Scientist: The target is a bacterial polymerase beta nucleotidyltransferase domain-containing protein: MTEEVLESIAQRIARAFQPEKVILFGSYASGMPTPDSDVDILVIMETALRPPERDLIVSDLFRPRPCPMDILVYTPQEVQEQLRKRDPFIAEVLRTGRVLYAQK

The starting minibinder is: MEFYSSEEARRRYERELEIKVLALEILLKRLDALNEEVRELIEGYLRNAPKFFREEHSHEERRAFWRIKQALQRAGLYRRYRRAARRVARREQ

Here is the predicted structure of the unmutated complex.
Amino acid sequence: MTEEVLESIAQRIARAFQPEKVILFGSYASGMPTPDSDVDILVIMETALRPPERDLIVSDLFRPRPCPMDILVYTPQEVQEQLRKRDPFIAEVLRTGRVLYAQK
Amino acid sequence: MEFYSSEEARRRYERELEIKVLALEILLKRLDALNEEVRELIEGYLRNAPKFFREEHSHEERRAFWRIKQALQRAGLYRRYRRAARRVARREQ
């Protein structure tokens, strides 16, 4: 997996959805991927869509998928709610993830 | 931007969740040597699976599965999970 591919993925999401952030997490962000690793991506964006609809719409940008991918979509409010509840998943993604795209 | 009906989105969500459940069950049966942590995480996920089919629990499902994925990667078992998941997905094509 090259940086060019990761940047391309983030730019496709950015152009289609104008998210606040696109964050790479998991083994590709930590630098220890294996051949079977997913590209794990958190998209933070405003949306009125329900979670299954968000995931499908964003994932459909990549049909067929260029690589194994796991794309999660949260709103900014949902991220803050998870942090307030001390949910370790979102906190870990924000702490260790690599921001591939952010709005100015 | 394409729109899915709520029913289509729900069916896709349920199918993806079903694939995870069946693949994890295969892993439990085939990998008797799973360490206790991995086994406990998978068993906990499977006990909660009925509620994960409801959309209001999707964040809880994502957190629980992410923990399993990390544990499988550390144990060198994620490839086997992926293989099982692909097999399950093919059986209903």

Colleague: Every structure and every effect on binding discussed here is computed rather than measured.

Scientist: What does the first round's edit, K69->Y, do to the binder?

Colleague: K69, in binder helix 3, forms salt bridges with target D38, D40 and D70. With tyrosine, predicted affinity falls sharply. The binder can no longer be placed reliably, probably because a neutral ring cannot balance that cluster of negative charge. The starting design remains the incumbent, our best so far.

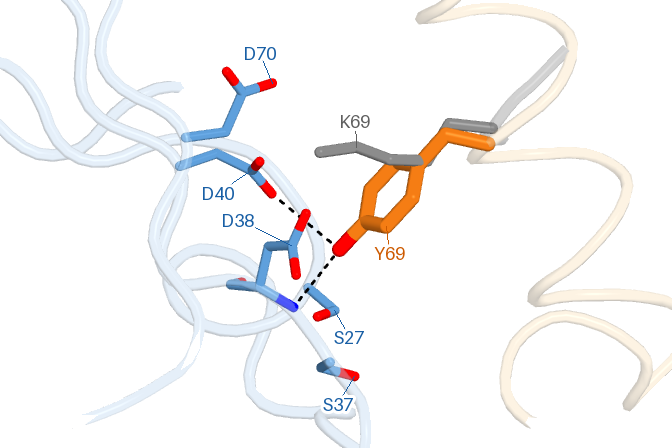
Binder edit K69->Y near target D38, D40 and D70, with the old side chain gray, the new one orange and target residues blue. In every panel, a dashed line is a polar contact in that particular model; the description keeps to bonds found in a majority of the models.

Scientist: What about S6->D with K69->E?

Colleague: S6, in binder helix 1, hydrogen-bonds to target E53, while K69 meets the aspartate cluster. This variant is predicted to bind far worse and is dropped. Its placement is uncertain, but both edits put acids where the target is already acidic, so repulsion is plausible.

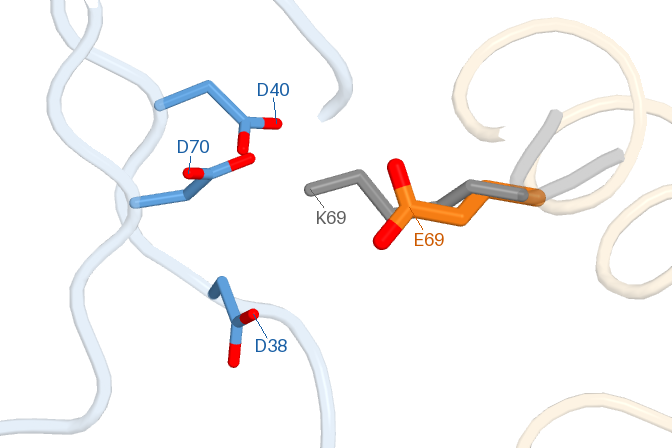
Binder edit K69->E with target D38, D40 and D70.

Scientist: And W66->V, in helix 3?

Colleague: The tryptophan rests against target F25 and F89. Predicted affinity is about unchanged, so W66 stays. Valine touches target L72 and F89, and binder H59 and R62 gain polar contacts, which may compensate for the smaller hydrophobic surface.

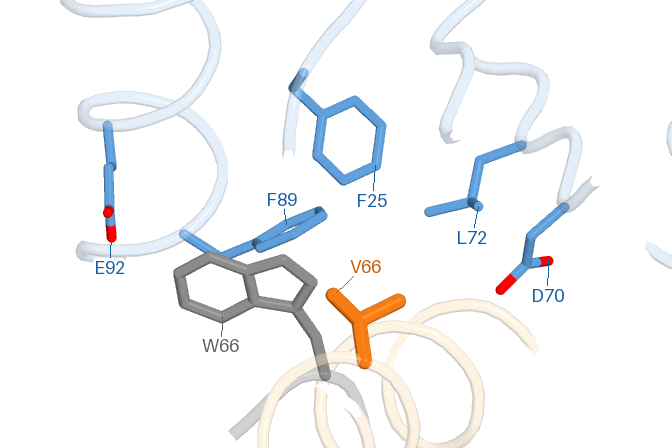
Binder edit W66->V among target F25, L72 and F89.

Scientist: How does E2->R fare?

Colleague: E2, in the binder's opening loop, lies near another negative charge, target D60. Predicted affinity rises, and this becomes the incumbent. Arginine forms a salt bridge with D60, so the gain probably comes from turning repulsion into attraction.

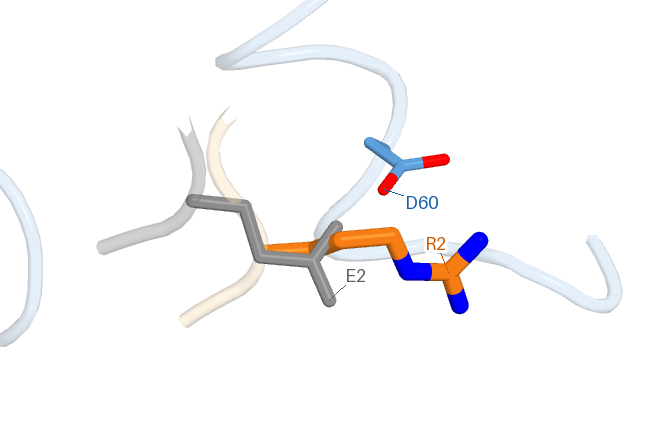
Binder edit E2->R beside target D60.

Scientist: The next round combines Y4->F, R12->N, R63->N and Q73->K. What happens?

Colleague: Binder Y4 touches target I57 and hydrogen-bonds to D60. Binder R12 pairs with D60 but sits near the target's R63. The binder's own R63 pairs with target D87 and touches F89, while Q73 grazes target S37 and D38. The predicted effect is neutral, and none is kept. F4 retains nonpolar contact, N12 touches target L56, N63 hydrogen-bonds to target Q82 and D87, and K73 stays peripheral. New hydrogen bonds and less repulsion may offset the lost salt bridges.

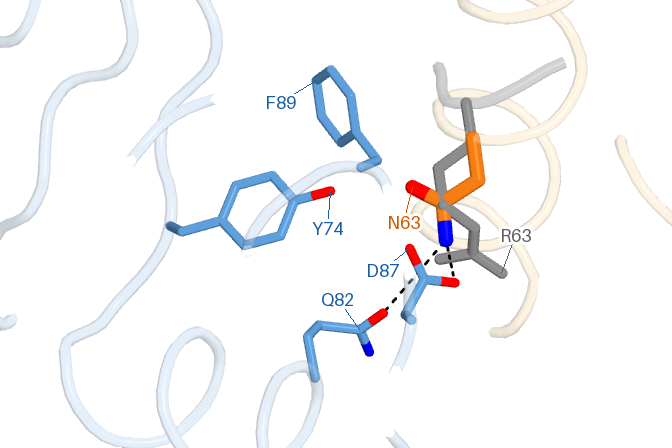
Binder edit R63->N with target Q82, D87 and F89.

Scientist: What about M1->W with Y78->N?

Colleague: The binder's first residue touches target F17, and Y78, in helix 4, lies against target D36 and D38, hydrogen-bonding to D38. Predicted affinity decreases, so the incumbent stands. W1 adds target L49 and I57, while N78 bonds to the D36 backbone and loses D38. That loss may outweigh the added nonpolar contact, though the edits aren't separated.

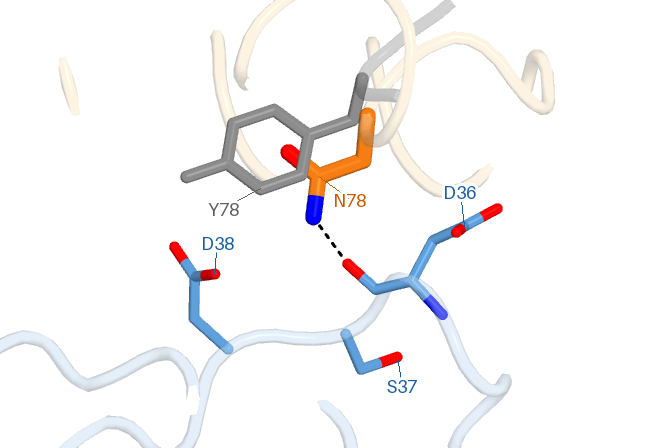
Binder edit Y78->N along target D36, S37 and D38.

Scientist: And M1->F, A9->L, Y13->F and R82->Y together?

Colleague: The old residues touch target F17, E53, P52 and P68, respectively. By the model, the variant is much less likely to bind, and it is discarded. F1 shifts to target I57 and L9 adds L56, but F13 and Y82 have no lasting partners, and binder Y78 slips off target D36. Contact lost in both helices 1 and 4 may be responsible.

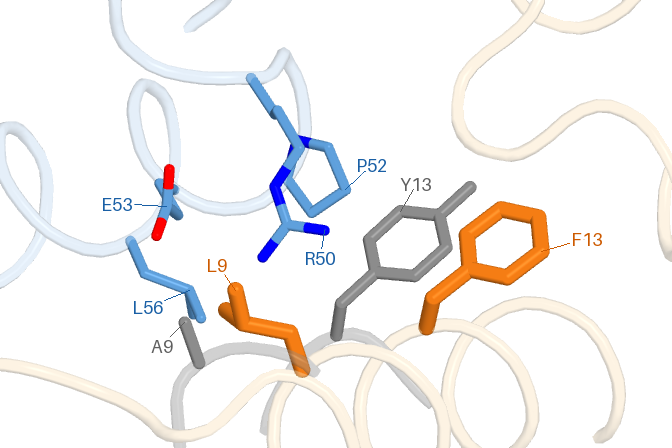
Binder edits A9->L and Y13->F near target P52, E53 and L56.

Scientist: What does H59->M do?

Colleague: H59, in binder helix 3, leans on target Y74. Predicted affinity holds roughly level, so histidine stays. Methionine also reaches target P51 and E78, but touching more residues brings no evident advantage here.

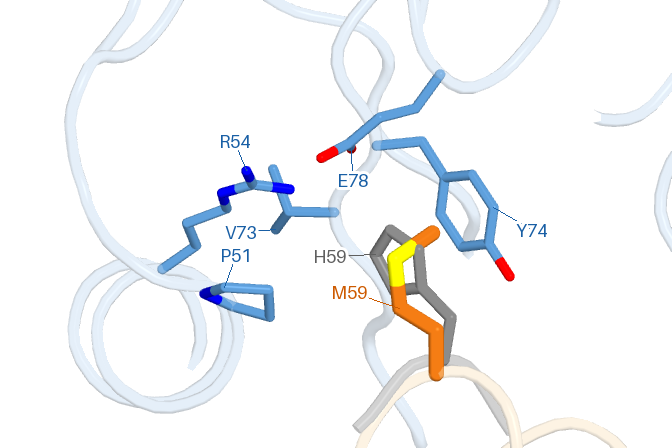
Binder edit H59->M with target P51, Y74 and E78.

Scientist: How about S6->I, Y13->S, E55->A and K69->L?

Colleague: Binder S6 skims target R50 and E53, and Y13 touches target P52. E55, in a binder loop, contacts P52 and forms a salt bridge with target R50, while K69 holds the aspartates. The predicted effect is strongly negative, and nothing carries forward. No dependable bound arrangement emerges. Losing the lysine's charge is the leading suspect, given the first round, though the other edits may contribute.

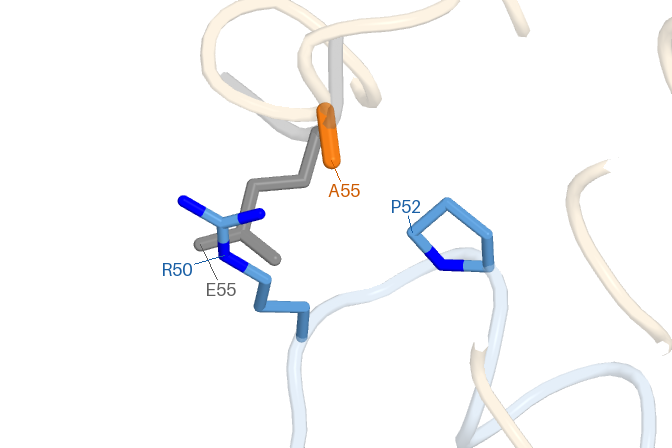
Binder edit E55->A beside target R50 and P52.

Scientist: And E55->Y alone?

Colleague: This replaces the glutamate lying against target R50 and P52. The variant is predicted to bind about as well, and E55 remains. Tyrosine touches both residues without the salt bridge, suggesting that a large side chain can substitute for the charge pairing.

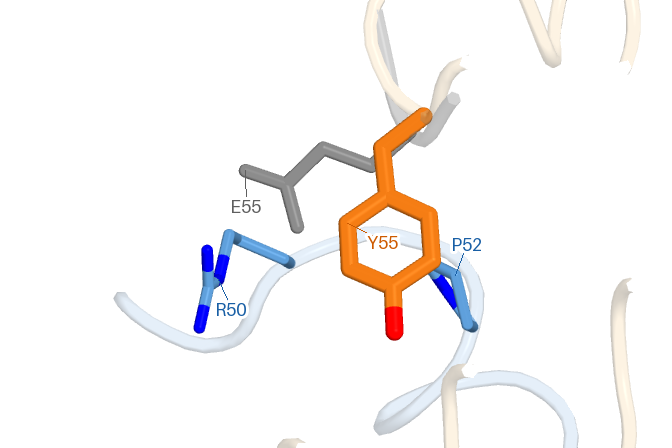
Binder edit E55->Y beside target R50 and P52.

Scientist: What comes of A9->L with S58->Y?

Colleague: A9, in binder helix 1, touches target E53, and S58, in helix 3, only brushes target P51 and P52. Predicted affinity increases, and both edits enter the incumbent. Leucine extends to target L56 and I57, while tyrosine lies against the prolines and hydrogen-bonds to target D55. The larger side chains probably fill unused space, though their shares are unknown.

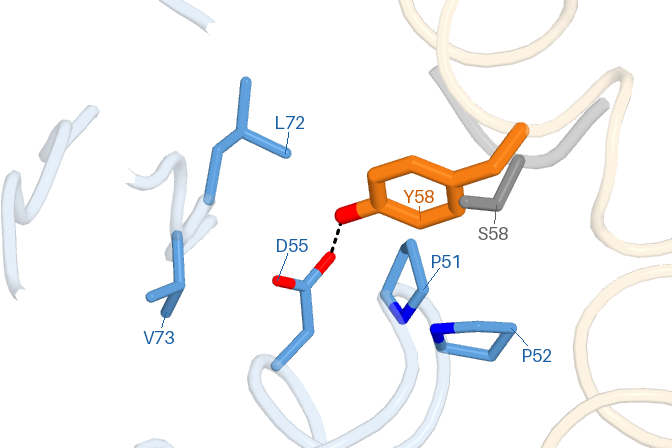
Binder edit S58->Y with target P51, P52 and D55.

Scientist: What about Y13->W, in helix 1?

Colleague: The tyrosine touches target P52. Predicted affinity hardly moves, so Y13 stays. Tryptophan meets the same proline, and its extra surface apparently finds nothing more to cover.

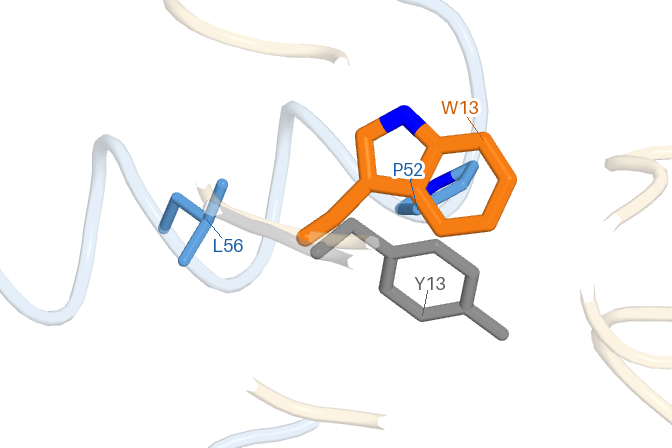
Binder edit Y13->W near target P52 and L56.

Scientist: And Y58->Q?

Colleague: Binder Y58 covers target P51 and P52 and both touches and hydrogen-bonds to D55. The variant is predicted to bind worse, so tyrosine is retained. Glutamine keeps the hydrogen bond and proline contacts, suggesting that the ring's broad, rigid face matters. Binder R82 also loses its hold on target D36 and P68, which may contribute.

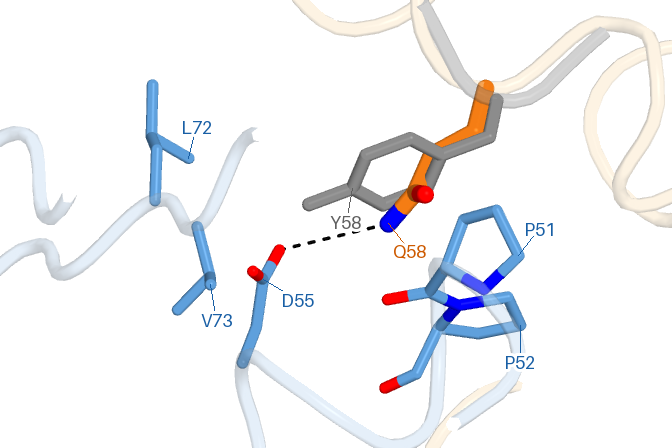
Binder edit Y58->Q with target P51, P52 and D55.

Scientist: This round has S6->A, L9->F, R62->Y and Y78->F. How does it go?

Colleague: Binder S6 is peripheral, and L9 touches target E53, L56 and I57. R62, in helix 3, pairs with target D55 and touches L72, while Y78 hydrogen-bonds to target D38. Predicted affinity falls, and the set is dropped. A6 stays peripheral and F9 keeps leucine's partners. Y62 gains target F25, D70 and F89 but forfeits the salt bridge, and F78 lacks the hydroxyl for D38. Poorer pairing with the target's acids is a likely cause.

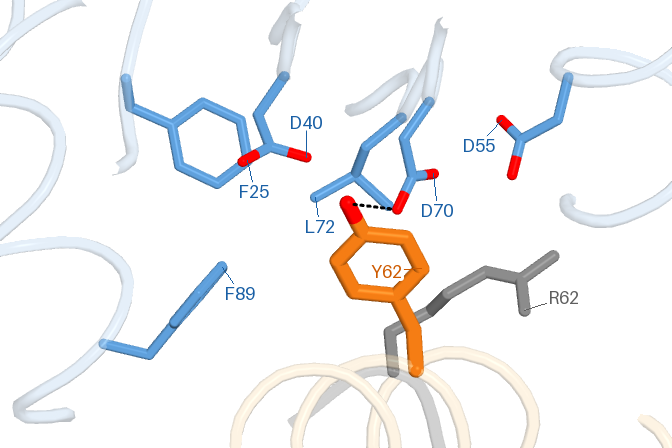
Binder edit R62->Y among target F25, D55, D70, L72 and F89.

Scientist: What about E55->L with R62->Q?

Colleague: Binder E55 forms a salt bridge with target R50, as binder R62 does with target D55. Predicted affinity decreases steeply, leaving the incumbent in place. Leucine touches only target P52, while glutamine keeps L72 and hydrogen-bonds to D55. Since E55->Y is tolerated, I suspect the arginine's charge, but leucine also loses the R50 contact that tyrosine preserves.

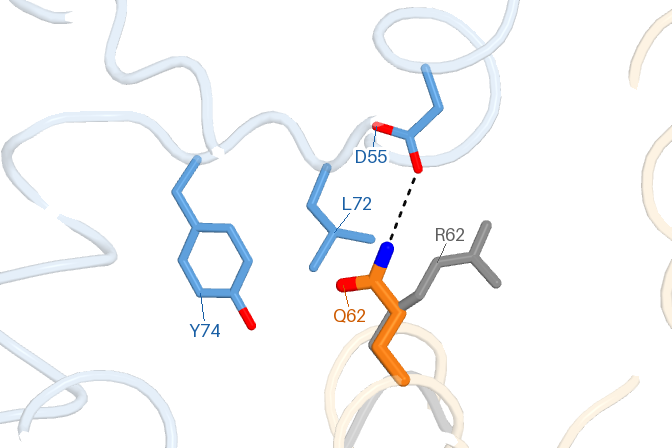
Binder edit R62->Q with target D55, L72 and Y74.

Scientist: And S6->P, H59->Q, R67->F and R79->K?

Colleague: Binder S6 makes only glancing contact, H59 touches target Y74 and E78, R67 in helix 3 has no regular partner, and R79 in helix 4 touches target D36. The predicted effect is positive, and all four join the incumbent. Q59 touches target P51 and Y74 and hydrogen-bonds to E78, and F67 settles against target P88 and F89. P6 makes no lasting contact, and K79 keeps D36. Binder R62 also gains a salt bridge to target D70 and a bond to the I71 backbone. Both nonpolar and polar gains could help, but no single edit can take the credit.

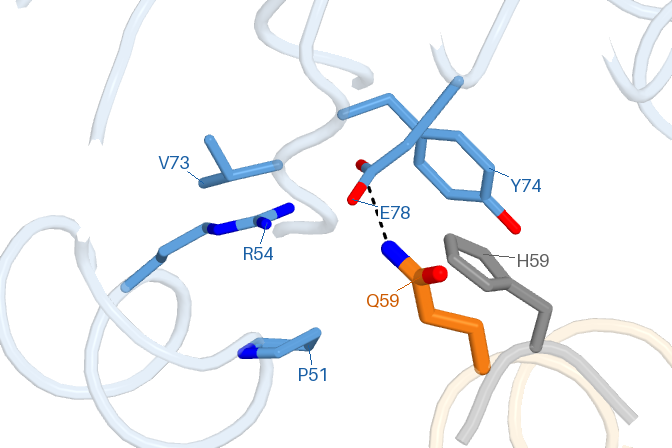
Binder edit H59->Q with target P51, Y74 and E78.

Scientist: How do W66->Q and Q73->T fare?

Colleague: Binder W66 now lies against target F25, G26, F89 and E92 and hydrogen-bonds to D40, while Q73 skims target S27, S37 and D38. The pair is predicted to bind much worse and is set aside. Q66 keeps F25 and F89 and bonds to target D70 instead, and T73 has no stable partner. Since valine is tolerated in an earlier design, polarity beside those aromatic rings may matter more than size, although Q73->T could contribute.

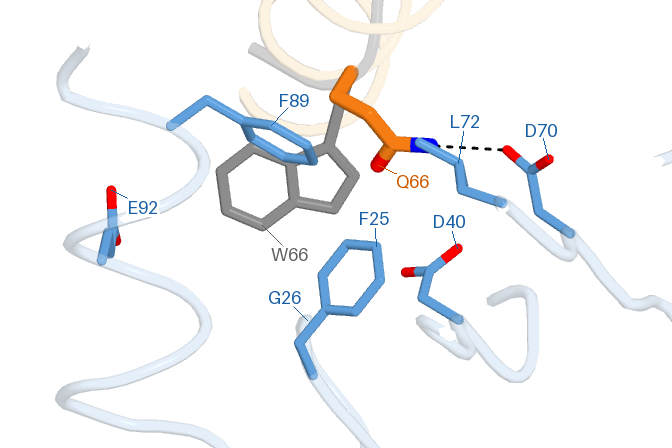
Binder edit W66->Q among target F25, D40, D70 and F89.

Scientist: What about Y4->W, E55->V, Y58->F and K69->E?

Colleague: Binder Y4 and Y58 hydrogen-bond to target D60 and D55, respectively, E55 pairs with target R50, and K69 with the aspartate cluster. Predicted affinity falls a long way, and none is kept. W4, V55 and F58 retain some surface contact but lose those polar bonds. E69 faces target D38, D40 and D70 with the same charge, probably the largest penalty.

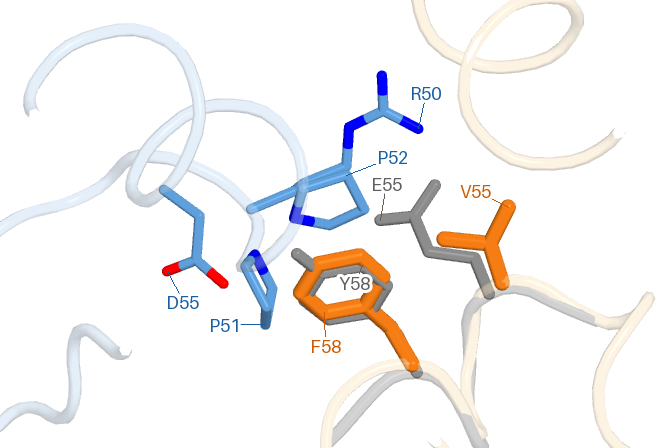
Binder edits Y58->F and E55->V near target R50, P51, P52 and D55.

Scientist: And E14->Q?

Colleague: E14, in binder helix 1, has no consistent contact with the target. Predicted affinity is essentially the same, so the incumbent stands. Glutamine finds no partner either, which presumably explains the indifference.

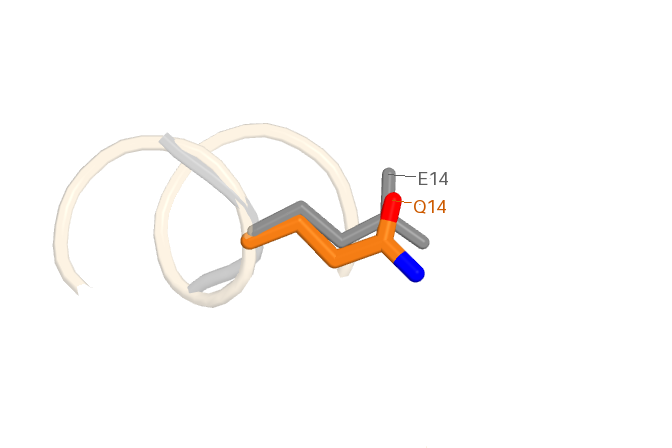
Binder edit E14->Q, with no target residue close enough to draw.

Scientist: Which design is best overall?

Colleague: The one carrying E2->R, S6->P, A9->L, S58->Y, H59->Q, R67->F and R79->K. It is predicted to bind far better than the start, with a confidently modelled interface: MRFYSPEELRRRYERELEIKVLALEILLKRLDALNEEVRELIEGYLRNAPKFFREEHYQEERRAFWFIKQALQRAGLYKRYRRAARRVARREQ

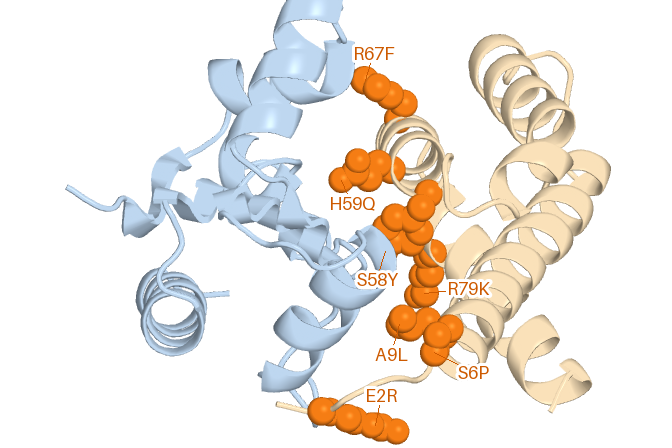
The final complex, with the target pale blue, the binder pale orange and side chains that differ from the start as orange spheres.

Scientist: So what does this target want from a binder?

Colleague: The predictions favor positive charge against its acids, chiefly from binder helix 3: K69 for target D38, D40 and D70, and R62 for target D55 and D70. Around these they favor rings on nonpolar surfaces: Y58 over target P51 and P52, F67 against target P88 and F89, and tryptophan, or possibly a smaller hydrophobic residue, at 66. Binder Y4, Q59 and Y78 supply hydrogen bonds to target D60, E78 and D38, respectively, though their individual worth is untested. Binder position 55 accepts glutamate or tyrosine, both of which reach target R50.

The predictions disfavor acids facing acids, as at binder position 2, where arginine does better even though its salt bridge is absent from the final model. They also disfavor glutamine at 58 and, in combined edits, a neutral residue at 62 or glutamine at 66. Above all, they argue for keeping K69: every variant lacking it is predicted to bind far worse.